Fitting a nanobody to a patch of mixed charge and nonpolar surface

This site sets nonpolar side chains among acidic and basic ones, so a binder must cover greasy surface while accommodating charges of both signs. The target is a Schistocephalus solidus protein containing a cleavage/polyadenylation specificity factor A subunit N-terminal domain. All structures and binding outcomes here are computed, not measured.

Target sequence: MPFRQGFIALCEESLKSFDHQGSFVSDITLSGIVHPSILTHLAVVVTDTWYVLVANRHFDGLSENSSISLHGIDGTHHSSYAMPKGAQVTAMCPSESKFGKVNETEVLTVVGSSDGVIRFLLFDLRTPSKLVRWFSV

Starting nanobody: QVQLVESGGGLVRPGGSLRLSCAASGSGFRLYIFGWYRQAPGKQRELVARILPKGDTGYADSVKGRFTISRDNAKNAVYLQMNSLKPEDTAVYYCNARHKLNPGEQYWGQGTQVTVSS

Modelled complex:
């Protein structure tokens, strides 16, 4: 069922949903996340239903990378964007639904990162995300 | 703000063991990824082990199976157990703390010398 009232919070590297009165409803388990990982940013995107964008740092031995993934409110993975090596997400802002919604399945997101580049990322429910535009700051 | 102080270095024969300690002072110990780096004369500093806030560890191939990183959140301390030491392990060892959320926020200790020789 779509989540129509309440909020989602990033709590100590987990996602938890709460109703409009602040009462805990459930944990949200994200599928498709590369582990081990540290979740760093969260944004809720509302179109005809609710989606969650999550930024994370993930590790493979001593190597680390950052990525952003789009999930349903039930945690189901839909798409991801891998940041270039050495670039960590510093800010993440999905566009307003009216202007950032190309269609029912796409979410446009503005991402700031530690490499000084602002990226416009298009996330889709079925296909890999892609970089639409960028510029250096 | 975090300050890091290493200890436990010294001279040891090949095949011996040492345990390095890193005492962290300041707030928010649980917010940091800790790592041990080493630097031999004339070489670049290299990461040899790291430990995530939840305890997941990673190691360089050159030390895998011989070194163990650990953290004690109650004591605000990080450790590196070094077994089966080789002359190639001779270096200054540095403790490093990197914030899990804030890119670029990191801190270094002053280093502790480890010398492996007969």
């Amino acid at each position: 069922m779509p989540f129509r009232q309440g909020f989602i919070a990033l709590c100590e590297e987990s996602l938890k949903s709460f109703d409009h009165q602040g009462s805990f409803v459930s944990d949200i388990t994200l599928s498709g996340i590369v582990h081990p990982s540290i979740l760093t940013h969260l944004a809720v995107v509302v179109t005809d239903t609710w989606y969650v964008l999550v930024a994370n740092r993930h590790f493979d031995g001593l190597s680390e990378n950052s990525s952003i993934s789009l999930h349903g409110i039930d945690g189901t993975h839909h798409s991801s964007y891998a940041m270039p090596k050495g670039a960590q997400v510093t800010a993440m802002c999905p566009s307003e639904s009216k202007f950032g919604k190309v269609n029912e399945t796409e979410v446009l997101t503005v991402v700031g990162s530690s490499d000084g580049v602002i990226r416009f990322l298009l996330f889709d429910l079925r296909t890999p995300s892609k970089l639409v535009r960028w510029f250096s700051v | 703000q975090v300050q890091l102080v290493e200890s436990g270095g010294g001279l040891v024969r090949p095949g011996g063991s040492l345990r390095l300690s890193c005492a962290a002072s300041g707030s928010g110990f649980r917010l940091y990824i800790f790592g041990w780096y080493r630097q031999a004369p004339g070489k670049q500093r290299e990461l040899v082990a790291r430990i995530l806030p939840k305890g997941d560890t990673g190691y360089a191939d050159s030390v895998k199976g011989r070194f163990t990183i650990s953290r004690d959140n109650a004591k605000n301390a990080v450790y590196l157990q070094m077994n089966s030491l080789k002359p190639e392990d001779t270096a200054v060892y540095y403790c490093n703390a990197r914030h899990k959320l804030n890119p670029g926020e990191q801190y270094w200790g002053q280093g502790t010398q480890v010398t492996v020789s007969s």

Numbering runs sequentially along each chain, without an antibody scheme. Every replacement is in the binder, and each trial is compared with the working design, the best so far.

Q: What do G58M and Y59W in CDR2 do together?

A: Predicted affinity falls sharply. Binder G58 only grazes target G61 and L62, and binder Y59 only grazes L62, yet the variant has no reliable pose. Added bulk may be a problem, but neither replacement can be singled out.

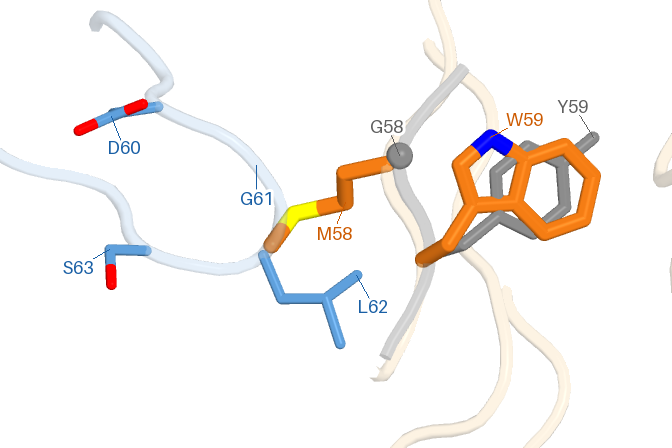
G58M and Y59W overlaid on the earlier pose near target G61 and L62, with old side chains gray, new ones orange and target residues blue. Each close-up shows one of several predicted models, with close polar atoms joined by dashes; some don't hold up in repeat predictions, and the text doesn't count them.

Q: How does L52I in CDR2 fare with R98F in CDR3?

A: Predicted affinity falls steeply, with no dependable pose. Binder L52 lies against target P36 and F59, where isoleucine's earlier branch may fit differently. Phenylalanine removes binder R98's like-charge approach to target R57, but also its salt bridge to E64.

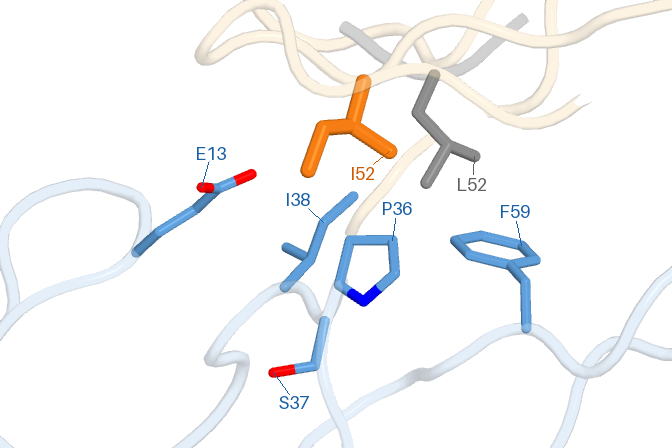
L52I near target P36, I38 and F59.

Q: What about Y59R alone?

A: Predicted affinity falls a long way, and the pose becomes uncertain. The tyrosine's slight contact with target L62 does not explain this; its ring may instead support the nanobody's own structure.

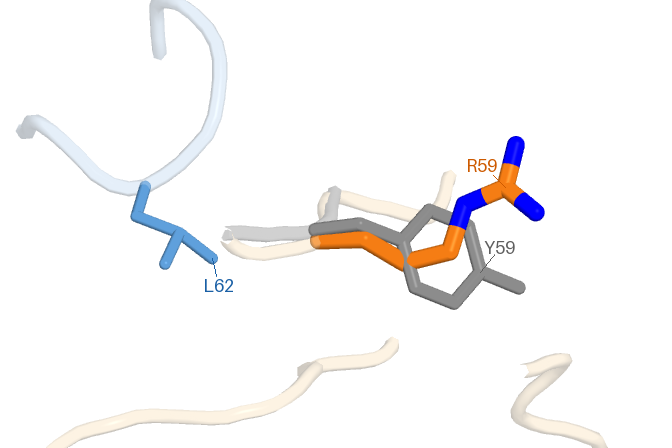
Y59R overlaid on the earlier pose beside target L62.

Q: What follows from P103T in CDR3?

A: Predicted affinity rises, and P103T joins the working design. Proline rests on target Q88 and T90, whereas threonine rests on R57 and Q88. Elsewhere, binder K54 gains a salt bridge to target E12. A more flexible backbone and a small polar side chain plausibly suit this polar edge.

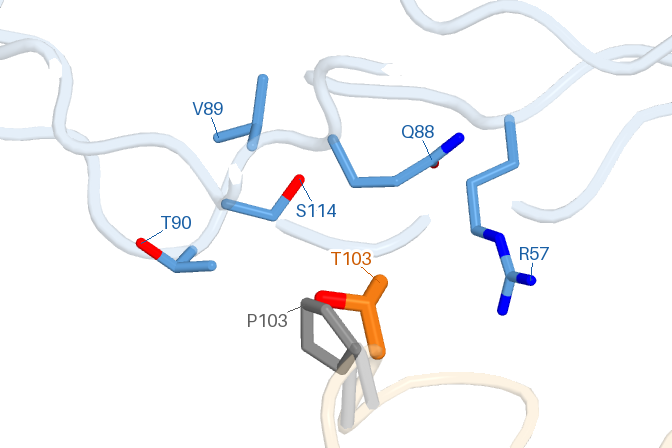
P103T among target R57, Q88, V89 and T90.

Q: How do L52R and D56N in CDR2 perform?

A: There is a large fall in predicted affinity, and no trustworthy pose. Both original residues touch target P36, and L52 also meets F59. Arginine brings charge to a nonpolar contact, though the loss of aspartate's charge could matter too.

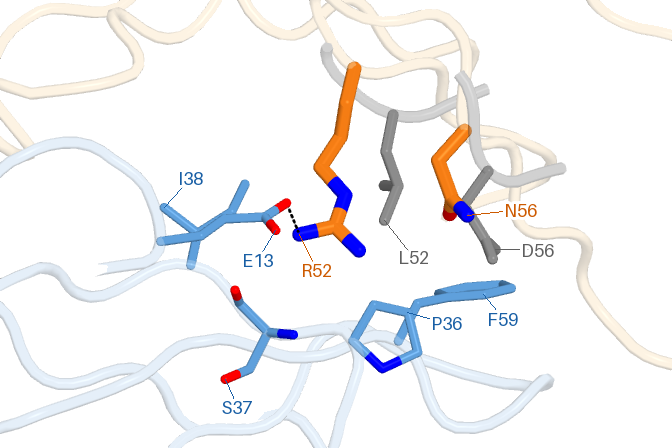
L52R and D56N near target E13, P36 and F59.

Q: What happens with K54D and Y59F, both in CDR2?

A: Predicted affinity falls heavily, leaving the pose unresolved. Binder K54 lies against target E12 and E13 and pairs with E12, so aspartate would probably be repelled. Y59F also strips a hydroxyl from a position already shown to be sensitive.

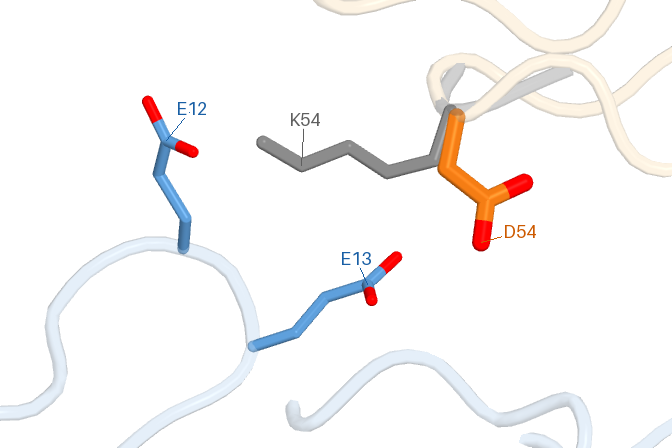
K54D overlaid on the earlier pose beside target E12 and E13.

Q: What is the effect of R50K in CDR2 with L101T in CDR3?

A: Predicted affinity holds about steady, and the working design stays. Binder R50 touches target F59 and L62 and hydrogen-bonds to the G61 backbone. Lysine keeps the L62 contact, bonds to that residue's backbone and pairs with E64. Threonine meets target T40 as leucine does, while the bridge from binder K54 to E12 disappears. Gains and losses may cancel.

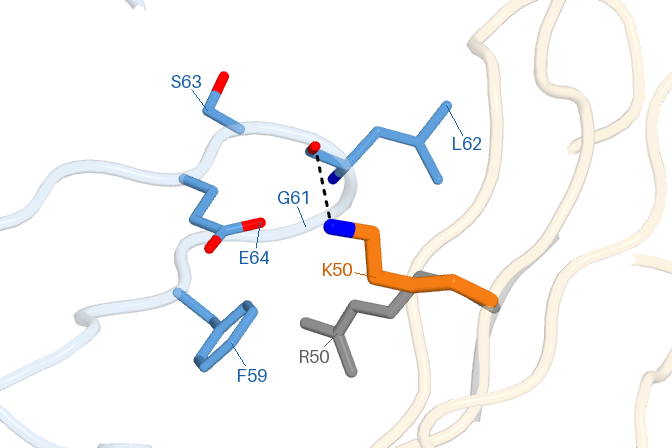
R50K near target F59, G61, L62 and E64.

Q: How does CDR3 respond to R98K and L101F?

A: Predicted affinity falls markedly. Lysine keeps the positive charge but finds no stable partner, giving up arginine's bridge to target E64. Phenylalanine sits on target I38 rather than T40. Either change could be responsible.

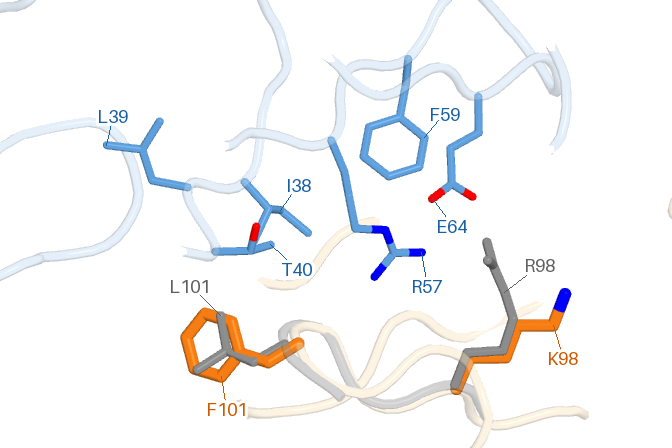
L101F and R98K near target I38, T40, R57 and E64.

Q: What does I33P do in CDR1?

A: Predicted affinity falls drastically, with no credible pose. Isoleucine nestles against target I38 and F59. Proline has less reach and no backbone NH, so it may disturb both that packing and the local fold.

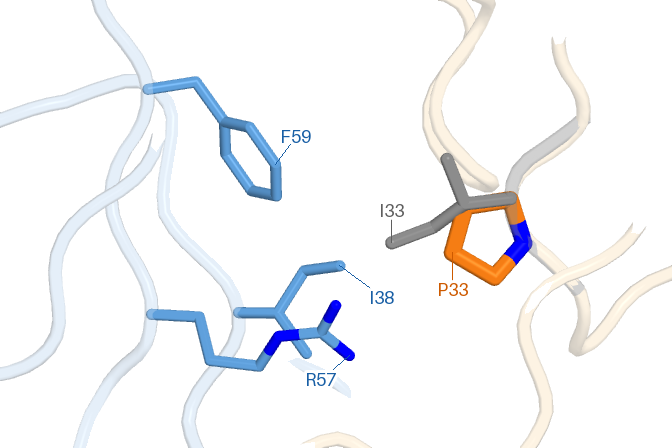
I33P overlaid on the earlier pose near target I38, R57 and F59.

Q: What results from G58A in CDR2 plus T103L in CDR3?

A: The fall in predicted affinity is large, and no pose is convincing. Alanine adds a methyl where glycine skims target G61 and L62. Leucine puts a bigger nonpolar group where threonine meets target R57 and Q88. Their effects cannot be separated.

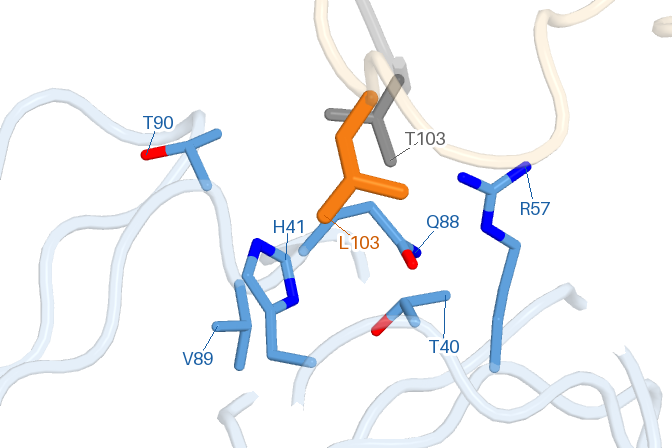
T103L near target R57, Q88 and T90.

Q: What comes of R98D and L101T in CDR3?

A: Predicted affinity rises, and both enter the working design. Aspartate reverses arginine's relationships, forming a salt bridge to target R57 while sitting near the like-charged E64. Binder T101 keeps the T40 contact. Binder R30 now pairs with target E12, and binder T103 touches T90 and hydrogen-bonds to the V89 backbone. Complementing R57 is a plausible cause, although R98D is never tried alone.

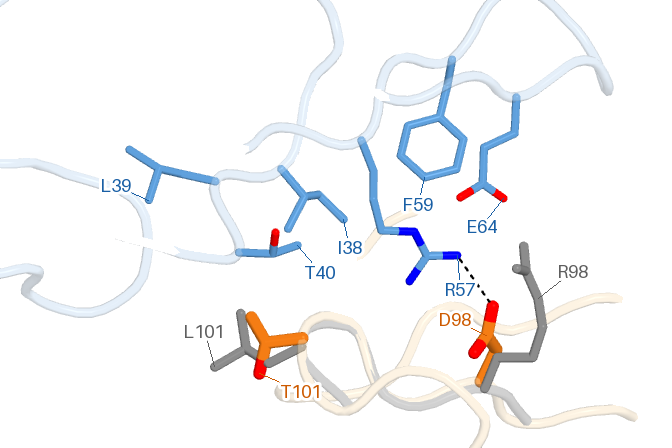
L101T and R98D near target T40, R57 and E64.

Q: How do R50H in CDR2 and K100V in CDR3 fare?

A: Predicted affinity falls severely, and the pose is indeterminate. Histidine may not reproduce R50's contacts with target F59 and G61. Binder K100 lies on target I38 and bonds to R57 through its backbone, an arrangement that short, branched valine could upset.

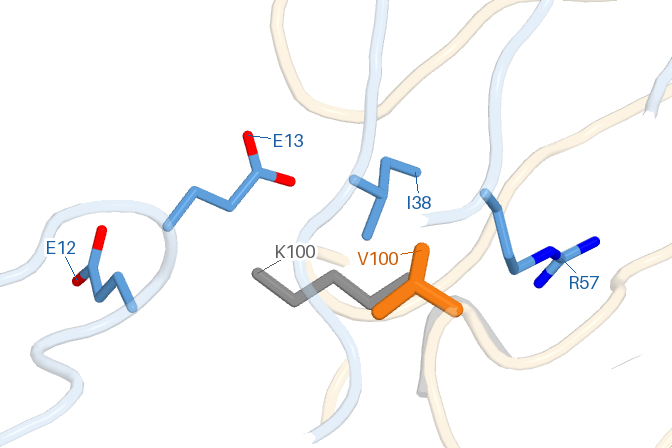
K100V overlaid on the earlier pose near target E12, E13, I38 and R57.

Q: What does R50K do by itself?

A: Predicted affinity is essentially unchanged, so arginine stays. Lysine gives up the F59 packing and the G61 backbone bond, only brushing target F59, G61, L62 and E64. Those particular contacts therefore seem dispensable, at least with a long, positive side chain in place.

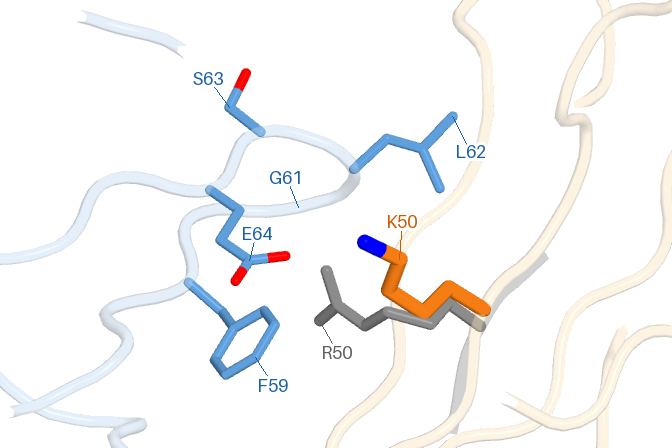
R50K beside target F59, G61, L62 and E64.

Q: What about I33V in CDR1 with D98Y in CDR3?

A: Predicted affinity falls far, with no secure pose. Valine offers one carbon fewer to target I38 and F59, while tyrosine cannot make aspartate's salt bridge to R57. Both may contribute.

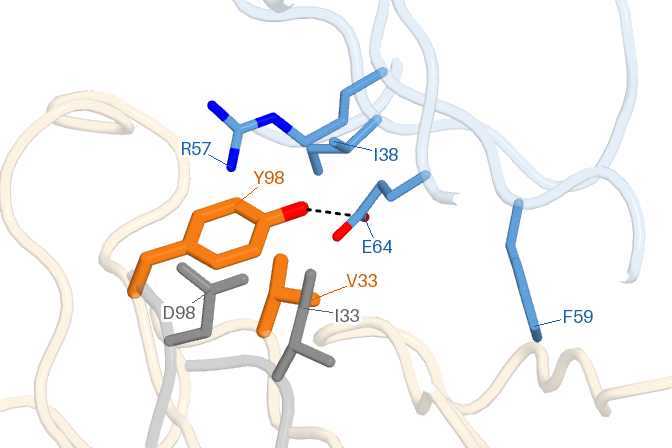
D98Y and I33V near target I38, R57, F59 and E64.

Q: What do G58L in CDR2 and T103V in CDR3 bring?

A: Predicted affinity falls, though less dramatically. Leucine packs against target F59 and G61, more contact than glycine makes. Valine still meets target Q88 and T90, but lacks threonine's hydroxyl, and the bond to the V89 backbone is gone. Binder R50 trades F59 and G61 for a bridge to E64 and a like-charge approach to R57, and binder R30 loses E12. The added packing apparently fails to offset these changes.

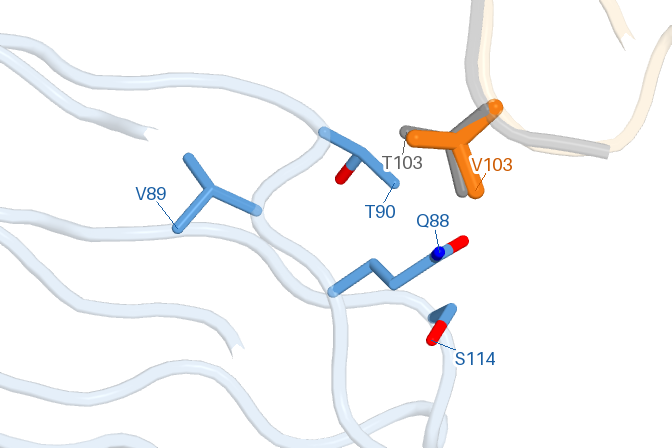
T103V near target Q88, V89, T90 and S114.

The best design carries R98D, L101T and P103T. Its predicted affinity is far above that of the start, and its modelled interface is moderately confident.

Final nanobody: QVQLVESGGGLVRPGGSLRLSCAASGSGFRLYIFGWYRQAPGKQRELVARILPKGDTGYADSVKGRFTISRDNAKNAVYLQMNSLKPEDTAVYYCNADHKTNTGEQYWGQGTQVTVSS

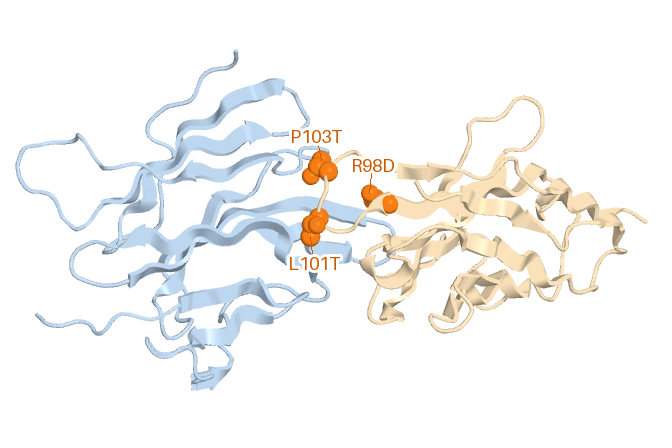
The whole final complex, with the target pale blue, the binder pale orange and side chains that differ from the start as orange spheres.

The predictions favor nonpolar side chains at binder I33, L52 and framework L47, covering target P36, I38, F59 and L62, though L47 is untested. They favor basic R30 and K54 facing target E12 and E13, and either arginine or lysine at binder position 50. In CDR3, they favor acidic D98 opposite target R57, with H99 and K100 bonding to that arginine through their backbones. Small, polar T101 meets target T40, and T103 serves the Q88 to T90 edge.

Proline at binder position 33 and arginine at 59 are each disfavored alone. Paired trials also caution, less firmly, against enlarging G58, otherwise altering Y59 or L52, shortening K100, and placing an acid at 54, an aromatic ring at 98 or 101, or leucine or valine at 103.